Biochemist: How does a small protein grip a surface where exposed aromatic and aliphatic side chains sit among charged ones? It has to cover the greasy parts without stranding a charge. That is the problem at this site on the CRISPR-associated endonuclease Cas2 from the Patescibacteria group.

The target sequence, possibly one domain of the protein, is: MLRGKSLTKEILFMAAAGPIILSTLFLPNAAQMLKPLIRWRKNWNKIDRHLIRNAIKRLNNKRLVALTQKGDNLYIEITENGKKLIKNFDYDNLILLRPKKWDKKWRLVIFDIPEKKNKERRAFSVKLKDLGFYPLQESVFIYPYDCRDEIDFVCSFLSIDHYVNYCVVDILDKKEGELRKFFNLNLS

The starting design, a 67-residue minibinder, is: MSSDSSRAEFLKFMYIRTAYRAYNKAKKSGDEDEFDELAEKIEDAIESGNYEEARELLQELVQKFLS

This is the structural model for those sequences.
Amino acid sequence: MLRGKSLTKEILFMAAAGPIILSTLFLPNAAQMLKPLIRWRKNWNKIDRHLIRNAIKRLNNKRLVALTQKGDNLYIEITENGKKLIKNFDYDNLILLRPKKWDKKWRLVIFDIPEKKNKERRAFSVKLKDLGFYPLQESVFIYPYDCRDEIDFVCSFLSIDHYVNYCVVDILDKKEGELRKFFNLNLS
Amino acid sequence: MSSDSSRAEFLKFMYIRTAYRAYNKAKKSGDEDEFDELAEKIEDAIESGNYEEARELLQELVQKFLS
């Protein structure tokens, strides 16, 4: 996709936040505008207008961004293809928030995904484990912190929304001791 | 969690997604130093593997400059 084109990827993600006025990228202070985006770059002083122009051209050629005229200004706007690429990135790299204080409630993800969607069921189970869920049973996973938005995103991405329930519970049976240990609750 | 580098990369691109607009707002209000301080904390948290802290700091960035 955007292999080895770090600046190209950075501009795409910047465009995901909203339209970018193209002409400002070619002003003498364009590097100043990009400074907050490239904090992790080792070679800040090697970014120039030609690199920026080439990155935008690559994004446009791949139909990940479009150039849109609004009045006197030409804008860089993310396309539906660009949004899809970012959704794939988000899915692959999703993390769950772990707040400092636990509300002492448990989040259960319960699903009954039909055999015709077995590939999606396997992907969902793997993703839940990768996110740090504990597998209580084959189709029941548990996590101590709020993650409703993240689970909704994963289910939408896999098109399995209808088959998945997100539950918040106060009490667990005898497994609570094991779960508190697994998640390092009340120990740190 | 499957990979620390994957989590770090996700947070870096979350930052990039918001930083452009937040910096422009900070610049208009004269709060560039405040932005730079918060951005450095986010960078330090990500590099230290404190990903939950980094996400909380990103939320603070949004609240302070993009609210």

Structural biologist: Every structure and outcome here is a computed prediction, not an assay measurement. The binder starts with its first helix along the target's Phe13 and Phe89, its second beside Arg39 and Trp40, and its third near the loop holding Leu97. Each round is compared with the working design, the best so far.

Biochemist: We begin with Phe10Tyr and Arg17Lys, both in the binder's first helix. What do they replace?

Structural biologist: Phe10 lies against the target's Asn93, Leu94 and Ile95, while Arg17 touches its Phe13 and Ala16 and forms a salt bridge with Asp90. The pair makes no real difference in the prediction and is not kept. Tyrosine holds the same contacts, and lysine loses only Ala16. Preserving both ring and charge probably explains the tie.

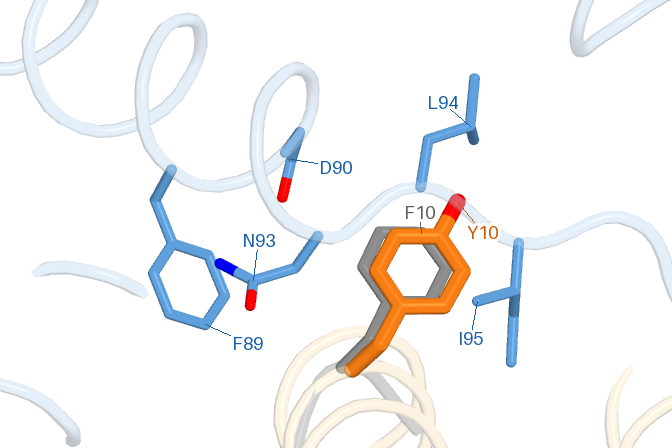
Phe10Tyr near the target's Phe89, Asn93, Leu94 and Ile95, with the old side chain gray, the new one orange and target residues blue. Dashes in these pictures mark polar contacts in a single prediction; the text follows the consensus of the predictions, so the two can differ.

Biochemist: What about Phe13Glu?

Structural biologist: The binder's Phe13, also in the first helix, nestles among the target's Lys9, Glu10, Phe13 and Phe89. The variant is predicted to bind far worse, with no reliable pose to inspect. Presumably it gives up aromatic packing and partly buries a carboxylate near the target's Glu10.

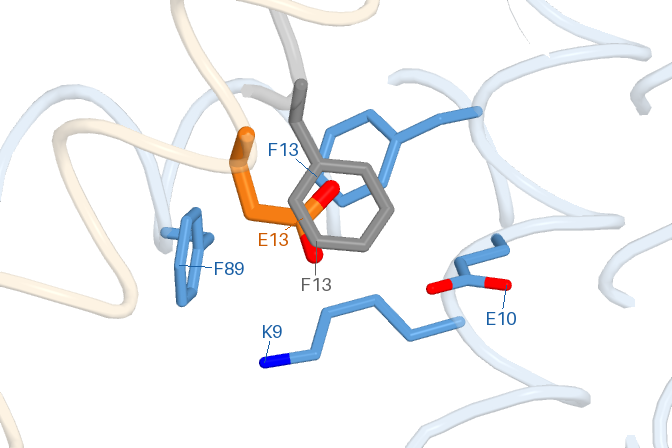
Phe13Glu with the target's Lys9, Glu10, Phe13 and Phe89.

Biochemist: And Glu56Asp, in the third helix?

Structural biologist: Glu56 only grazes the target's Pro99 and Lys100. Predicted binding is about the same, so glutamate stays. The shorter aspartate makes no lasting contact, but there seems to be little to lose.

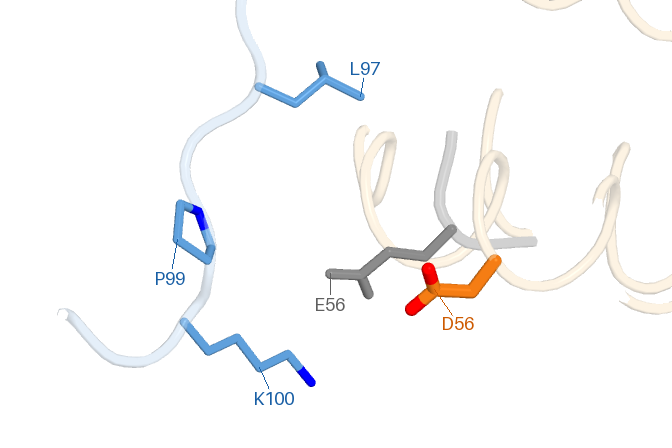
Glu56Asp beside the target's Leu97, Pro99 and Lys100.

Biochemist: What happens with Lys12Arg and Arg17His together?

Structural biologist: In the first helix, Lys12 rests on the target's Trp40, and Arg17 still bridges to its Asp90. This variant comes out far behind in the prediction, and its placement is uncertain. Histidine is shorter and mostly uncharged, so it may fail to hold Asp90, but either mutation could be responsible.

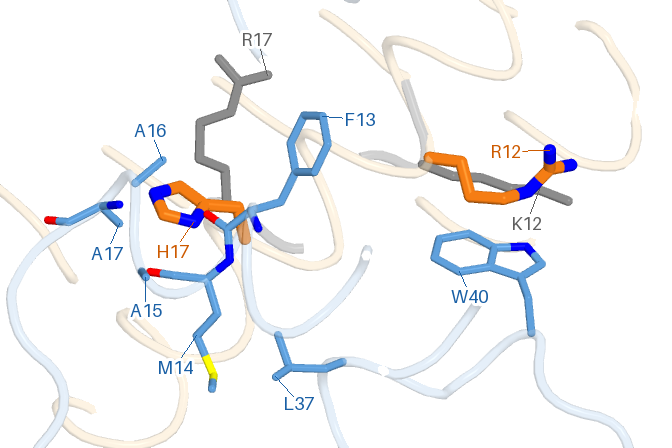
Arg17His and Lys12Arg laid onto the working design's pose, near the target's Phe13, Ala16, Ala17 and Trp40.

Biochemist: How does Arg21Lys fare?

Structural biologist: Arg21, farther along that helix, touches the target's Ala17. The prediction is essentially unchanged, and we keep arginine. Lysine makes the same contact, while the binder's Tyr20 trades the target's Ile20 for Ala17. Either long side chain apparently serves.

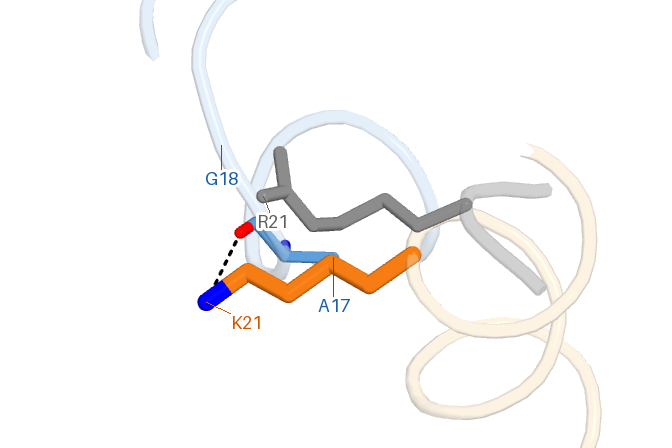
Arg21Lys beside the target's Ala17 and Gly18.

Biochemist: Then Asp36Ser, in the second helix?

Structural biologist: Asp36 just brushes the target's Arg39. The variant is predicted to bind about equally well and is set aside. Serine has no consistent partner, and a little packing comes and goes elsewhere, suggesting that this design depends little on the aspartate.

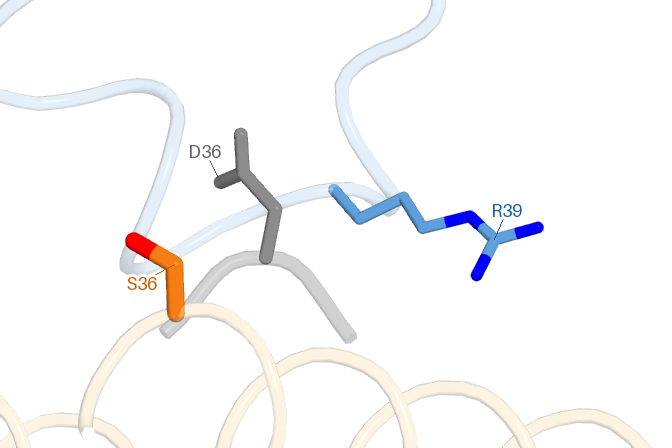
Asp36Ser next to the target's Arg39.

Biochemist: What does Tyr20Thr do?

Structural biologist: Tyr20 reaches from the first helix to the target's Met14, Ile20 and Leu37. The mutation is expected to help, and it enters the working design. Threonine touches only Ala17, but the binder's Lys12 now meets the target's Glu10, and its Tyr23 meets Gln32 and Lys35. The binder's Tyr15 loses its hydrogen bond to the target's Pro36 backbone. Perhaps removing a bulky ring lets the helix settle better, despite the contacts surrendered.

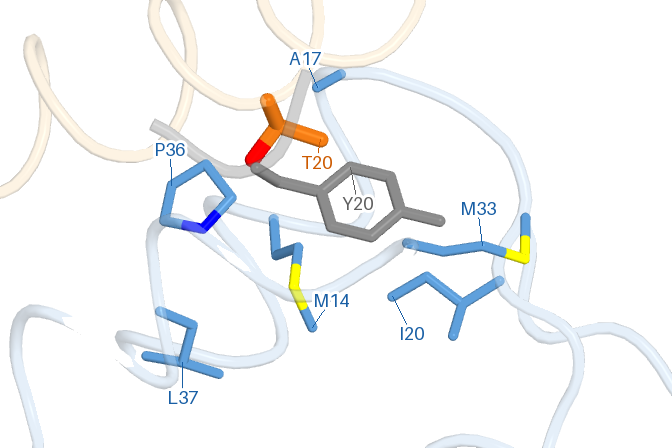
Tyr20Thr among the target's Met14, Ala17, Ile20 and Leu37.

Biochemist: With Thr20 in place, what about Glu40Asp?

Structural biologist: Glu40, in the second helix, makes only glancing contact with the target's Arg39. The variant comes out behind in the prediction. Yet Asp40 forms a salt bridge with Arg39, as does the binder's Asp36, while its Glu52 leaves the target's Arg98. The contacts don't explain the decline, though aspartate's weaker preference for helices might contribute.

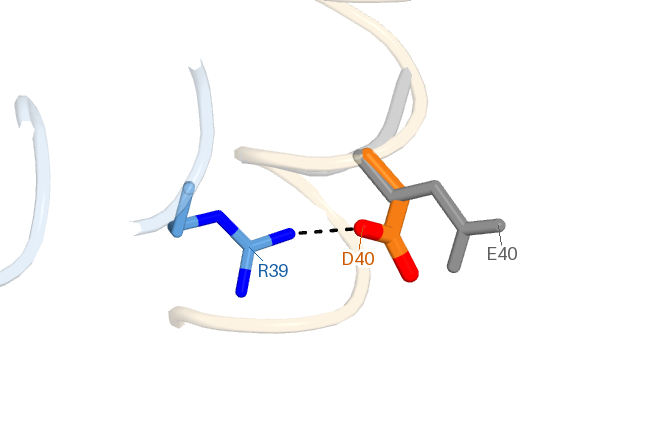
Glu40Asp by the target's Arg39, with the old binder laid onto the new pose.

Biochemist: And Arg17Trp?

Structural biologist: Arg17 lies across the target's Phe13 and Ala16 and pairs with Asp90. Tryptophan is expected to hurt badly, and no trustworthy pose emerges. It cannot make that salt bridge and may be too broad for the space. A need for a long, positive side chain would also fit the lysine and histidine variants.

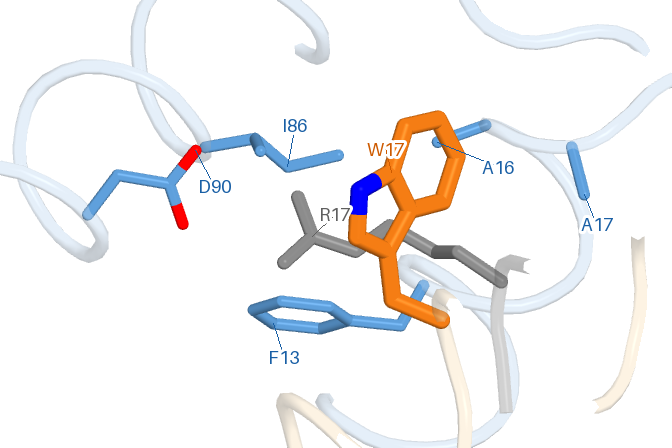
Arg17Trp near the target's Phe13, Ala16, Ile86 and Asp90.

Biochemist: What comes of Phe10Asn?

Structural biologist: In the current model, Phe10 contacts the target's Asp90 and Asn93. The variant is predicted to bind worse. Asparagine hydrogen-bonds to Asn93, but the binder shifts: its Arg7, Ile16 and Arg17 lose packing, while its Arg55 picks up the target's Ile95. A small amide probably cannot replace the ring's broad surface.

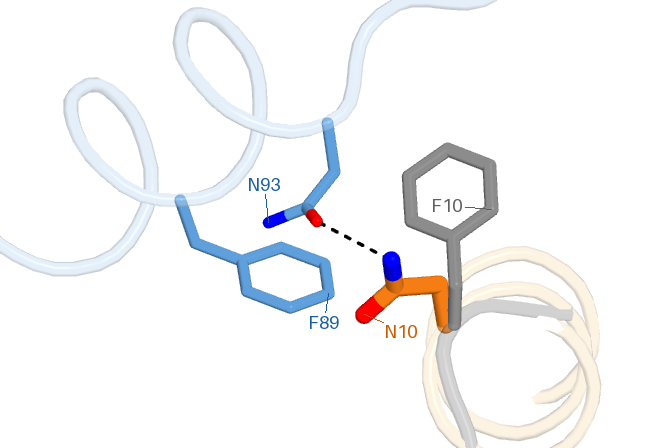
Phe10Asn near the target's Phe89 and Asn93, with the old binder laid onto the new pose.

Biochemist: What about reversing a charge, with Glu47Lys?

Structural biologist: Glu47, in the second helix, has no persistent contact with the target. Lysine comes out ahead in the prediction and joins Thr20 in the working design. It lies against the target's Trp40 and hydrogen-bonds to that residue's backbone. The binder's Phe10 also gains the target's Phe89, and its Arg55 bonds to the Ile95 backbone. The new hold on Trp40 seems to outweigh the nearby like charge of the target's Lys42.

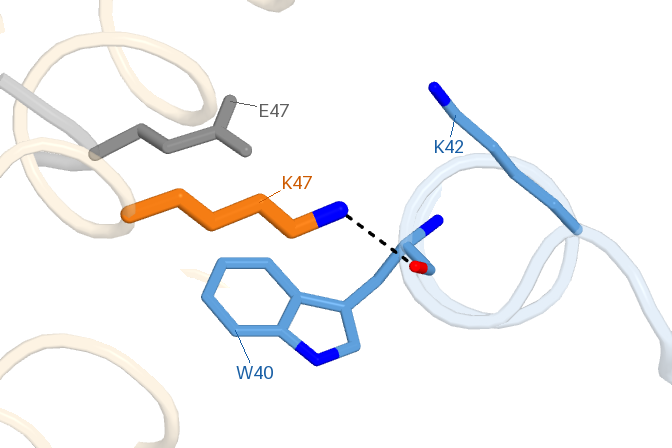
Glu47Lys with the target's Trp40 and Lys42.

Biochemist: And Glu40Pro?

Structural biologist: Glu40 is still only skimming the target's Arg39. Proline is expected to hurt. It does pack against Arg39, but the binder's Phe10, Ile16 and Arg55 lose contacts with the target's Phe89, Met14 and Ile95, respectively. Proline lacks the backbone hydrogen that a helix needs, so, as with aspartate, the cost may lie in helix stability.

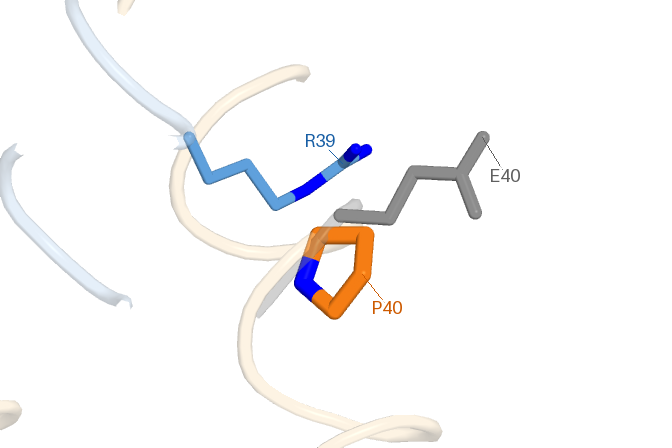
Glu40Pro beside the target's Arg39.

Biochemist: How does Phe10Val compare?

Structural biologist: Phe10 now spans the target's Phe89, Asp90, Asn93, Leu94 and Ile95. Valine falls behind in the prediction. It retains only Phe89 and Asn93, and the binder's Arg55 loses its hydrogen bond to Ile95. Being hydrophobic appears insufficient without the size to cover this patch.

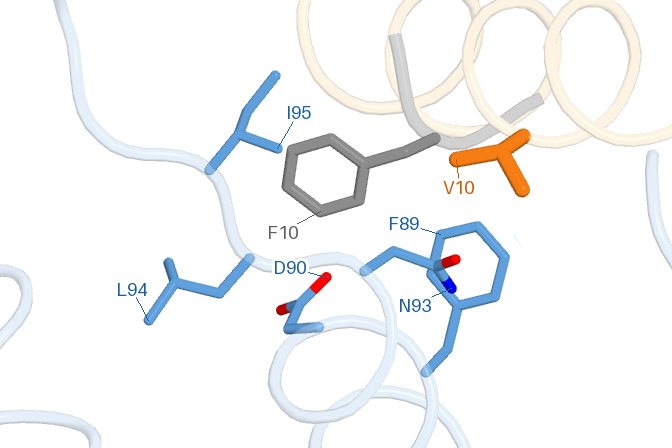
Phe10Val facing the target's Phe89, Asp90, Asn93, Leu94 and Ile95.

Biochemist: What about Lys12Val?

Structural biologist: By now Lys12 hydrogen-bonds to the target's Ser6, forms a salt bridge with Glu10 and rests on Trp40. The variant is predicted to bind worse. Valine keeps only Trp40, and the binder's Lys47 loses its hydrogen bond there. Lysine probably suits this spot because it offers both a hydrocarbon stem for the ring and a charged tip for the acid.

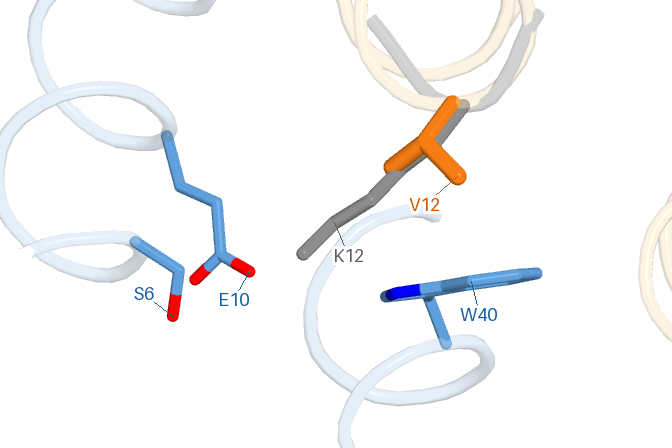
Lys12Val with the target's Ser6, Glu10 and Trp40.

Biochemist: And Phe13Asp?

Structural biologist: The binder's Phe13 remains among the target's Lys9, Glu10, Phe13 and Phe89. Predicted binding is much worse, and the complex cannot be modelled with confidence. As with glutamate, the likely trouble is an acid where a ring fits, which the target's Lys9 apparently cannot offset.

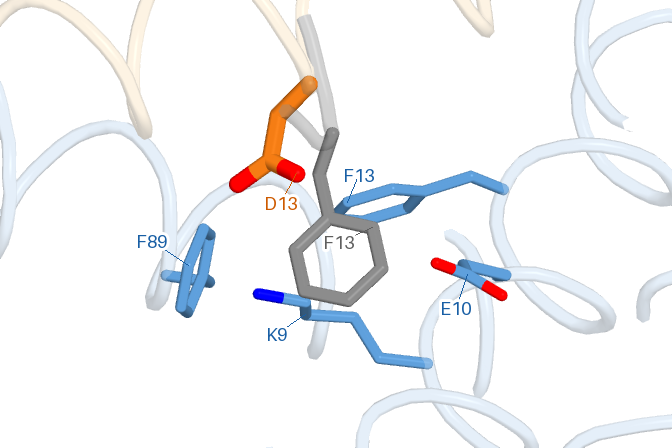
Phe13Asp among the target's Lys9, Glu10, Phe13 and Phe89.

Biochemist: What happens when Phe10Met is paired with Asp36Asn?

Structural biologist: Phe10 covers the patch from the target's Phe89 to Ile95, and Asp36 now forms salt bridges with its Lys35 and Arg39. Together the mutations are expected to hurt. Methionine touches only Asn93 and Ile95, and neutral asparagine scarcely meets the basic pair. Either loss could matter, since the tie with Ser36 comes from a design without those bridges.

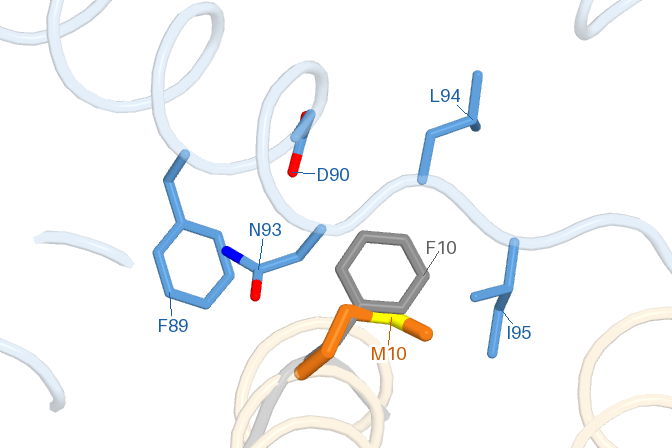
Phe10Met near the target's Phe89, Asp90, Asn93, Leu94 and Ile95.

Biochemist: And Phe10Tyr with Glu43Val?

Structural biologist: Phe10 covers that same patch. Glu43, in the second helix, lies against the target's Arg39 and Trp40 and makes a salt bridge with Arg39. This variant is predicted to bind better and becomes the working design. Tyr10 holds Asn93, Leu94 and Ile95, while Val43 keeps the packing without the bridge. The binder's Tyr15 regains its hydrogen bond to the target's Pro36 backbone, though its Lys12 and Arg55 lose theirs to Ser6 and Ile95. Valine may suit the nonpolar surfaces of Arg39 and Trp40, but neither mutation appears alone, so the credit belongs to the pair.

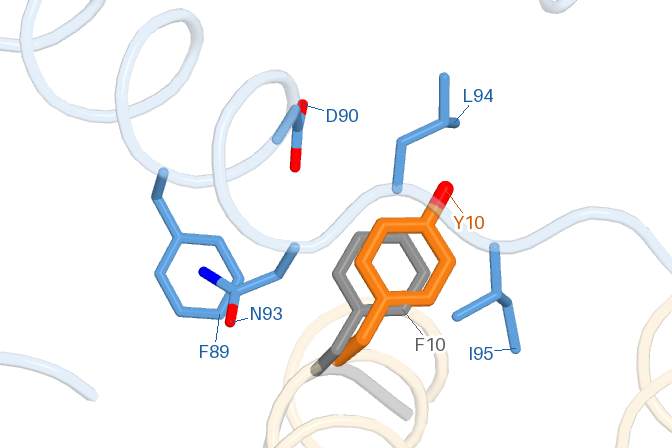
Phe10Tyr against the target's Phe89, Asp90, Asn93, Leu94 and Ile95.

Biochemist: Which design is best overall?

Structural biologist: That one, carrying Phe10Tyr, Tyr20Thr, Glu43Val and Glu47Lys. It is predicted to bind far better than the start, with a confidently modelled interface.

Its sequence is: MSSDSSRAEYLKFMYIRTATRAYNKAKKSGDEDEFDELAEKIVDAIKSGNYEEARELLQELVQKFLS

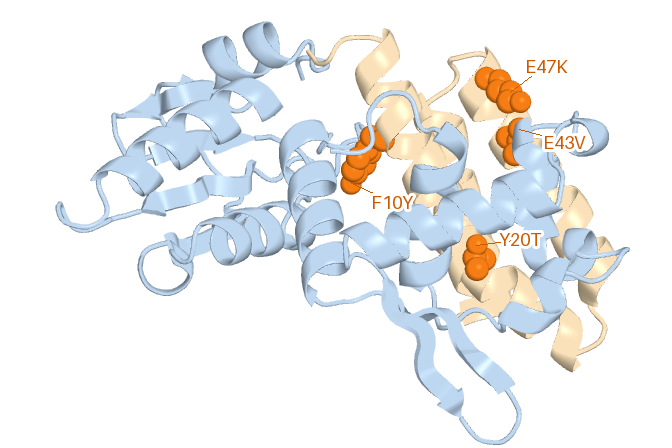
The whole final complex, with the target pale blue, the binder pale orange and side chains that differ from the start as orange spheres.

Biochemist: So what does this target want from a binder?

Structural biologist: The predictions favor a first helix that combines rings with long basic side chains. That means phenylalanine at binder position 13 against the target's Phe13 and Phe89, and phenylalanine or tyrosine at 10 over Asn93 to Ile95. Position 17 suits arginine, or apparently lysine, reaching the target's Asp90, and position 12 suits lysine between Glu10 and Trp40. At 20, threonine is preferred to bulky tyrosine.

In the second helix, they favor Lys47 on the target's Trp40 and, at least alongside Tyr10, Val43 next to it. Binder positions 21 and 56 tolerate the conservative swaps tried.

Above all, the predictions argue against acids at binder position 13 and tryptophan at 17, and against the combination of Arg12 and His17. They also disfavor small side chains at 10, valine at 12, and aspartate or proline at 40, even where these add a contact.